Side-chain swaps in a nanobody designed against ribosome-binding factor A

Target, ribosome-binding factor A from the Parcubacteria group: MNDSRRQNKVAEAIAHQAGEFLVRYVRGGGALITVTHADIAPDLKQVTIFVSVLPKTLEEKTLKALKRLRTDFHDYLKAKTVLRNVPTVDFAIDLGEHNRQRIDELTRKDITRGDSYTRKP

Starting nanobody: DVQLVESGGGLVQPGGSLRLSCAASGRTLSRYTVGWFRQAPGKAREFVVAIRGDGSTADAVSLEGRFTISRDNAKNTVYLQINSLRPEDTAVYYCASTGGREAVIVVLPRGFDYWGQGTLVTVSS

Predicted starting complex, target first:
């Protein structure tokens, strides 16, 4: 198994555990939190858990709450996985959803007469 | 400064009920998330139940609904009703409050900023 495949498998396992961790320890009345993926460094020493939060107005407060849990999630990973060295954990907002939504807004402006506006990279 | 004072602990027989109180000063509790935690000797502090500013609640599933939180805004007080008490419910019970308005309830001690001194509940034959 090459290093890229190993990294992907570890990242997927950690993202799954993050989803279960958040369901167990973060109860949302006002915010819906979804783990979208995890990125692990090539040396496997650092991992970032990416989440989307709805509504977007609650993103900052929710992310702040999640960052307080980095140590607790690290300990959770120690208990739930066979990793000899559990990576250092951080949380971040999945900017891919932000970018997709912004593109949708801009594209909507261009639909007026069916004329092609196809100057996309 | 925010101060939280628990009261109502004591000795209770199995199957009994007990109501704990958490009175606050220095802040209006109804604007924040307030939770109850407990700690048995030699164990980690664990989540029992919490109430958010909007009145919604969350409880530990393992406690089977025996623990109910309520709030009296006029008295700036939060209550914990404990029913069908069991010997394993013996613990020091702590009231805790968040430091700001929270979008979610973190059901771990690190999610709360202010803590009371605790009140002892003993369940014995």
């Amino acid at each position: 198994m090459n290093d890229s495949r190993r990294q992907n498998k570890v990242a997927e396992a950690i993202a799954h555990q993050a989803g279960e961790f958040l369901v167990r320890y973060v109860r949302g009345g006002g915010a819906l939190i979804t783990v979208t993926h995890a990125d692990i460094a090539p040396d496997l020493k650092q991992v970032t858990i990416f989440v989307s939060v709805l509504p977007k107005t609650l993103e900052e407060k929710t992310l702040k709450a999640l960052k307080r849990l980095r140590t607790d999630f690290h300990d959770y990973l120690k208990a739930k996985t066979v990793l000899r060295n559990v990576p250092t954990v951080d949380f971040a907002i999945d900017l891919g959803e932000h970018n997709r939504q912004r593109i949708d807004e801009l594209t909507r402006k261009d639909i007026t007469r069916g004329d092609s506006y196809t100057r996309k990279p | 400064d925010v101060q939280l004072v628990e009261s109502g602990g004591g000795l209770v027989q199995p199957g009994g009920s007990l109501r704990l109180s958490c009175a606050a000063s220095g802040r209006t509790l109804s604007r924040y998330t307030v939770g109850w935690f407990r700690q048995a000797p030699g164990k980690a502090r664990e989540f029992v139940v919490a109430i958010r500013g909007d009145g919604s609640t969350a409880d530990a599933v393992s406690l089977e609904g025996r623990f109910t939180i309520s709030r009296d805004n006029a008295k700036n007080t939060v209550y914990l009703q404990i029913n069908s008490l069991r010997p394993e419910d013996t613990a020091v019970y702590y009231c805790a409050s968040t430091g700001g308005r929270e979008a979610v309830i973190v059901v771990l001690p690190r999610g709360f900023d202010y803590w009371g001194q605790g009140t002892l509940v003993t369940v014995s034959s």

The site comprised a target loop from Val26 to Ala31 and nearby helical residues, including Phe21, Tyr25 and several between Leu58 and Asp72. Residues are numbered sequentially along each chain, not by an antibody scheme. All structures and outcomes were computed, and none was confirmed by experiment.

The starting nanobody engaged this site mainly through CDR3. Its Ile105 and Val107 formed backbone hydrogen bonds with target Arg27 and Tyr25, respectively, while its Ala103, Val104, Val106 and Leu108 covered a largely hydrophobic surface. Binder Arg110 and Asp113 formed salt bridges with target Asp72 and Arg68, and CDR2 touched the target loop. Each trial made one swap in the baseline, the best design up to that point.

Trial 1. Asp113Gln sharply decreased predicted affinity. The aspartate in CDR3 had paired with target Arg68, whereas the neutral glutamine found no stable partner. The hydrogen bond from the backbone of binder Arg110 to Arg68 also disappeared, suggesting that the salt bridge helped hold the target arginine in position.

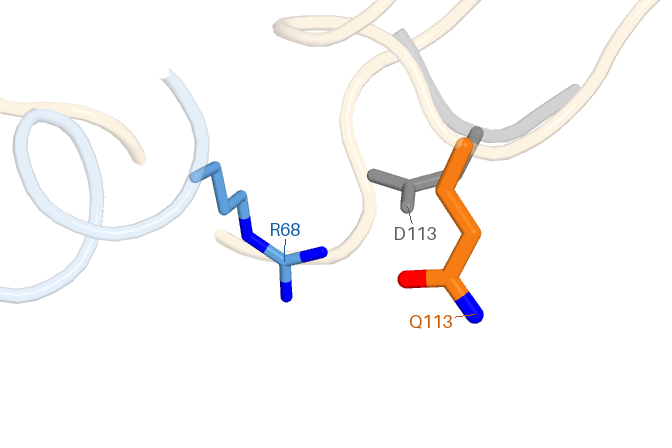
Asp113Gln beside target Arg68, with the old side chain in gray, the new one in orange and the target in blue. These views use one predicted model apiece and draw its polar contacts as dashes; a bond that most other predictions lack is treated as absent in the text.

Trial 2. Val104Tyr ranked far lower than the baseline. The tyrosine kept valine's contact with target Val26, extended to Gly28, Gly29, Ala31 and Ile33, and hydrogen-bonded to Thr62. Target Gly29 gained a backbone hydrogen bond with binder Ala103 but lost its contact with binder Arg52. The wider footprint did not explain the decline, although fitting a bulky ring against the loop may have carried a cost.

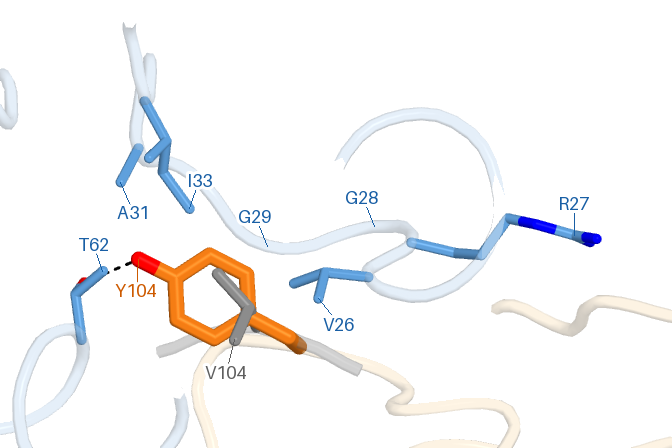
Val104Tyr with the target loop from Val26 to Ala31, along with Ile33 and Thr62.

Trial 3. Arg101Gln left predicted binding essentially unchanged, and the swap was not kept. Both side chains only grazed target Lys61, so the positive charge at this CDR3 position appeared to matter little.

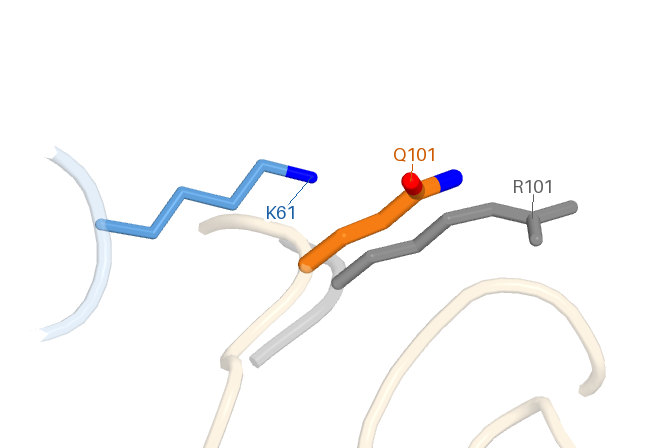
Arg101Gln near target Lys61.

Trial 4. With Glu102Asn, the nanobody was expected to be a much weaker binder. The glutamate had made only marginal contact with target Ala65 and Arg68, yet the variant could not be placed reliably on the target. Losing a negative charge near Arg68 may have contributed, but such light contacts did not account for the size of the effect.

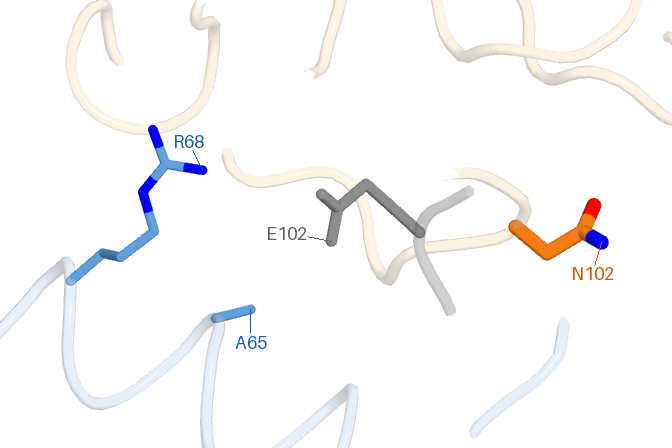
Glu102Asn laid onto the baseline pose, with target Ala65 and Arg68.

Trial 5. Asp113Leu greatly reduced predicted binding. A hydrophobic side chain could not replace the salt bridge to target Arg68, and no dependable binding arrangement emerged. Together with the glutamine result, this pointed to a need for negative charge at position 113.

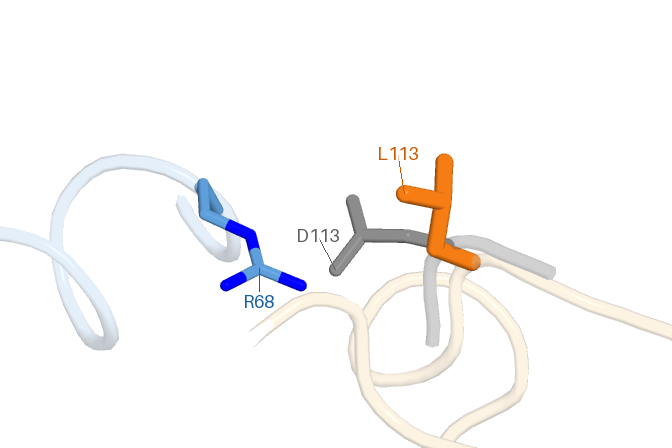
Asp113Leu next to target Arg68.

Trial 6. Phe112Tyr increased predicted affinity and became the new baseline. Either ring, late in CDR3, merely brushed target Arg68, but after the swap binder Leu108 also rested against target Leu69. The added hydroxyl may therefore have acted indirectly, by adjusting how CDR3 sat on the helix.

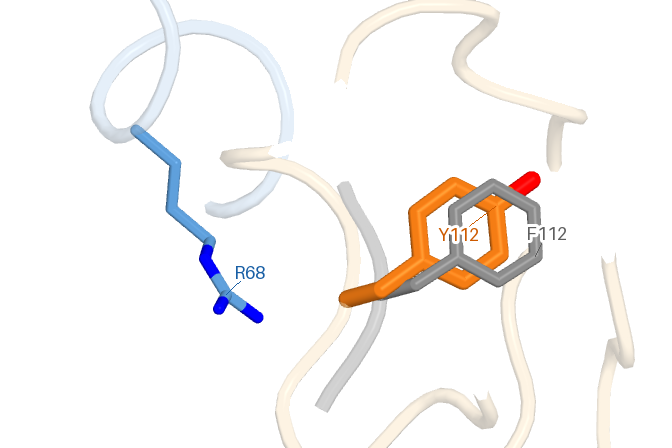
Phe112Tyr alongside target Arg68.

Trial 7. Leu108Ile ranked far lower than the new baseline. The leucine had nestled among target Phe21, Tyr25, Leu69 and Asp72, and with isoleucine the position of the nanobody became uncertain. Because the two residues share size and hydrophobicity, shape was the likely cause: isoleucine branches closer to the backbone and fills space differently.

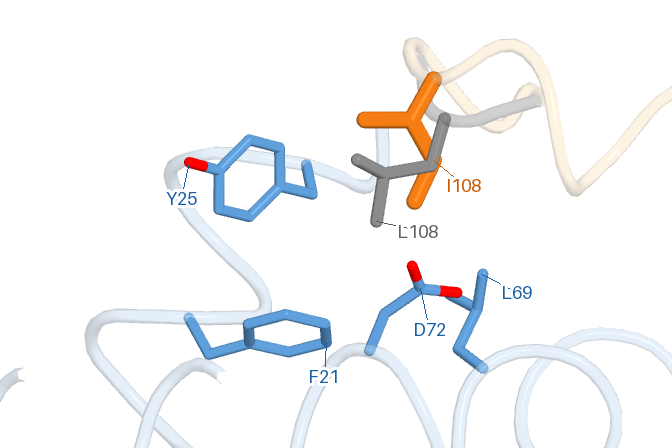
Leu108Ile among target Phe21, Tyr25, Leu69 and Asp72.

Trial 8. Val106Leu improved predicted binding and was carried forward with Phe112Tyr. Valine had lain against target Leu69, and the longer leucine also reached Val26 and Ala65, spanning the target's loop and helix. Fuller hydrophobic packing apparently outweighed the loss of a backbone hydrogen bond between binder Ala103 and target Gly30.

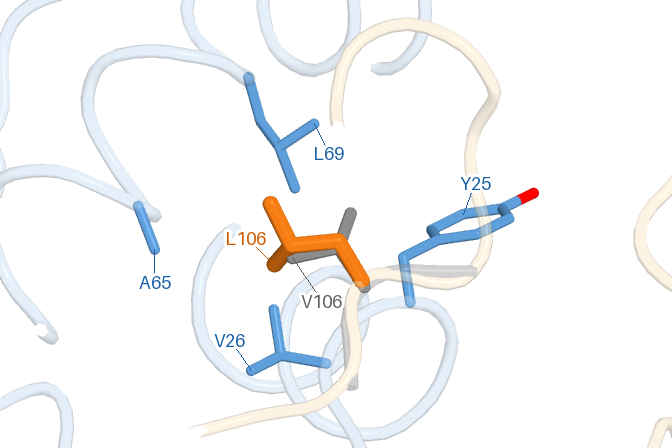
Val106Leu with target Tyr25, Val26, Ala65 and Leu69.

Trial 9. Val107Tyr caused a large decrease in predicted affinity. The valine had sat against target Tyr25 and Arg27 while its backbone bonded to that of Tyr25. The variant yielded no trustworthy complex, possibly because the aromatic ring was too large to let the two backbones meet.

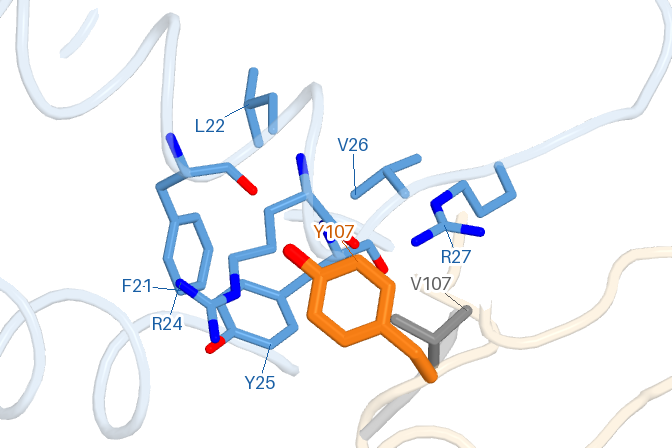
Val107Tyr superimposed on the baseline pose, with target Phe21, Leu22 and Arg24 through Arg27.

Trial 10. Val107Leu was expected to give a stronger binder and joined the baseline. Leucine preserved the backbone bond to target Tyr25 and the packing against Tyr25 and Arg27. Elsewhere, binder Val104 gained contact with target Gly28, while target Arg27 lost its hydrogen bond to the backbone of binder Asp59 and its packing with binder Ile105. These mixed changes offered no clear explanation, though a flexible aliphatic chain may have fitted where tyrosine could not.

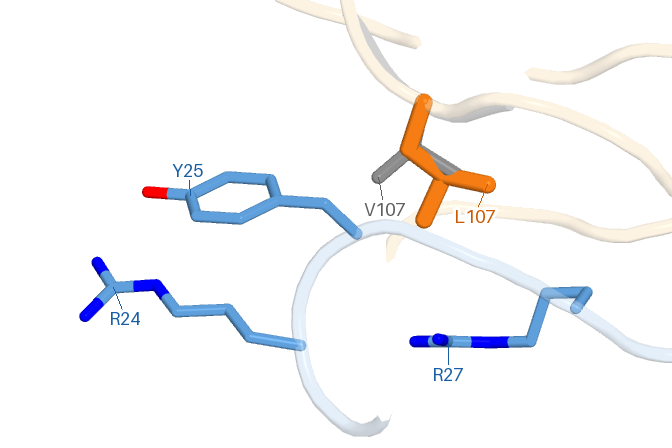
Val107Leu beside target Arg24, Tyr25 and Arg27.

Trial 11. After Leu106Tyr, predicted binding was much reduced. The tyrosine still touched target Ala65 and Leu69 but no longer met Val26, and binder Val104 lost contact with target Gly28. The larger, flat side chain seemed to keep its hold on the helix at the expense of the loop.

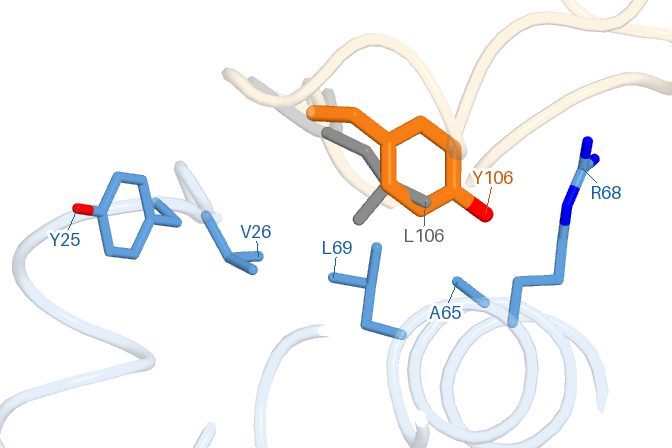
Leu106Tyr with target Tyr25, Val26, Ala65, Arg68 and Leu69.

Trial 12. Arg110Ser ranked about level with the baseline, which retained arginine. Serine gave up the salt bridge to target Asp72 and the packing against Thr71 and Asp72, but hydrogen-bonded to Asp72 instead. The backbone bond to target Arg68 survived, suggesting that a small polar residue was sufficient here.

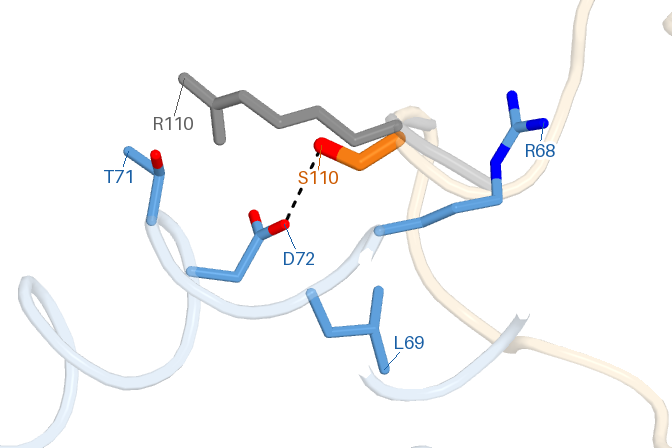
Arg110Ser near target Arg68, Leu69, Thr71 and Asp72.

Trial 13. Leu106Arg decreased predicted affinity steeply. Leucine's contacts with target Val26, Ala65 and Leu69 gave way to a poorly defined complex. Placing a long, charged side chain among these nonpolar residues was probably unfavorable.

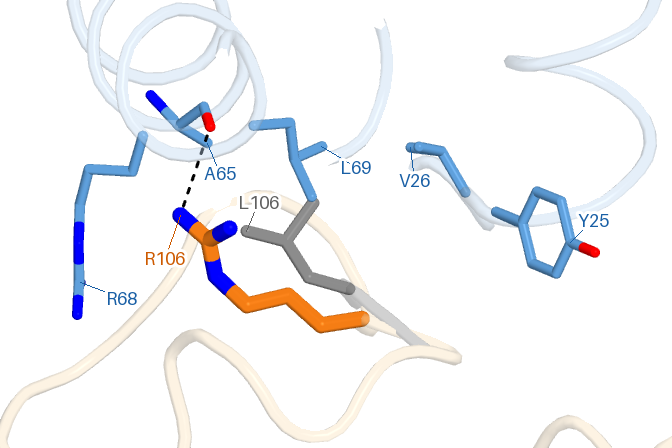
Leu106Arg among target Tyr25, Val26, Ala65, Arg68 and Leu69.

Trial 14. The Val104Glu variant was expected to be a far weaker binder. Valine had leaned on target Val26 and Gly28. With glutamate the nanobody docked differently, and the new residue formed a backbone hydrogen bond with target Arg27, touched Gly29 and made a salt bridge with Lys61. As with tyrosine at this position, new polar contacts did not appear to make up for the fit of a small hydrophobic residue.

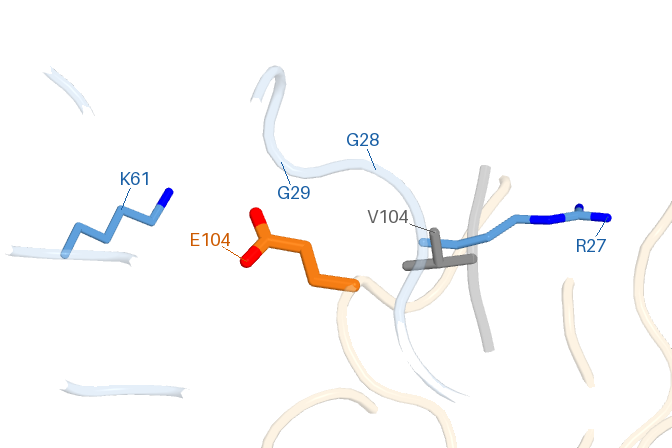
Val104Glu with the baseline nanobody laid onto the new pose, showing target Arg27, Gly28, Gly29 and Lys61.

Trial 15. Arg110Asn made no appreciable difference to predicted affinity and was not adopted. Asparagine kept the backbone bond to target Arg68, and it both touched and hydrogen-bonded to Asp72. This agreed with the serine result in suggesting that the salt bridge at position 110 was replaceable.

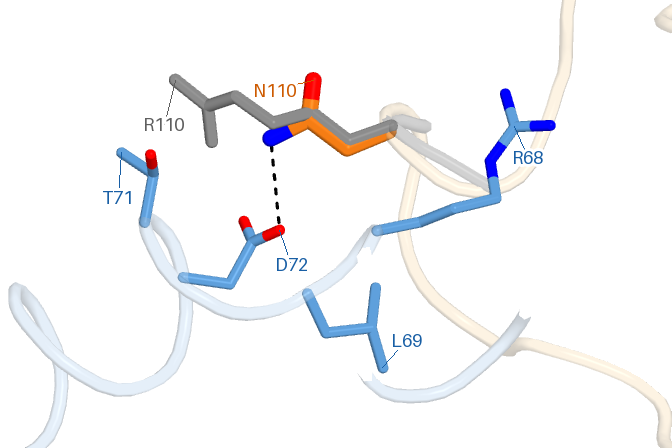
Arg110Asn beside target Arg68, Leu69, Thr71 and Asp72.

Trial 16. Leu106Asp ranked far lower than the baseline. Leucine had bridged target Val26, Ala65 and Leu69, whereas the aspartate variant settled into no convincing position. Since arginine had fared similarly, this hydrophobic patch seemed to disfavor charge of either sign.

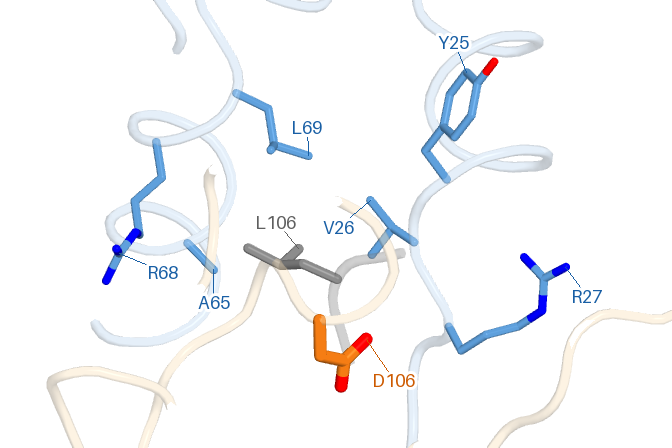
Leu106Asp overlaid on the baseline pose, with target Tyr25 through Arg27, Ala65, Arg68 and Leu69.

The best design overall was Val106Leu+Val107Leu+Phe112Tyr. It ranked far higher than the starting nanobody, and its interface was predicted with confidence.

Final nanobody: DVQLVESGGGLVQPGGSLRLSCAASGRTLSRYTVGWFRQAPGKAREFVVAIRGDGSTADAVSLEGRFTISRDNAKNTVYLQINSLRPEDTAVYYCASTGGREAVILLLPRGYDYWGQGTLVTVSS

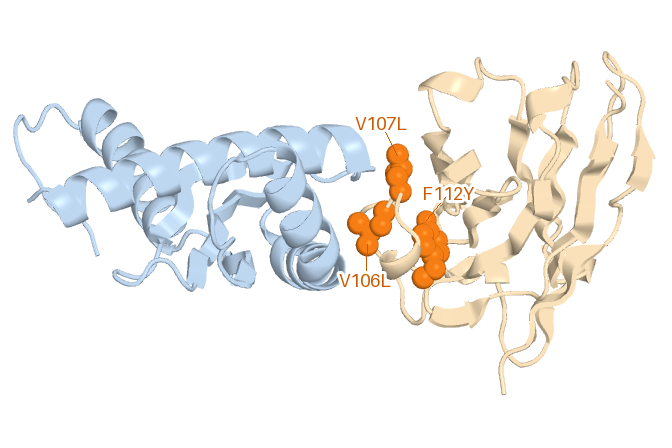
The final complex, with the target in pale blue, the nanobody in pale orange and the side chains of Leu106, Leu107 and Tyr112 as orange spheres.

For this target, the predictions favored a CDR3 that paired its backbone with target Tyr25 and Arg27 and presented aliphatic side chains of particular shapes. Leucine was the best residue tried at each of three binder positions: 106, between target Val26, Ala65 and Leu69; 107, against Tyr25 and Arg27; and 108, among Phe21, Tyr25, Leu69 and Asp72. Binder position 104 did best with the smaller valine.

Around this core, the predictions favored keeping binder Asp113 opposite target Arg68, along with binder Glu102 and Tyr112 despite their slight contacts. Position 110 accepted neutral polar residues that hydrogen-bonded to target Asp72, and position 101 tolerated glutamine. The swaps to avoid were tyrosine at 104, 106 or 107, glutamate at 104, either charge at 106, isoleucine at 108, and loss of the acid at 102 or 113.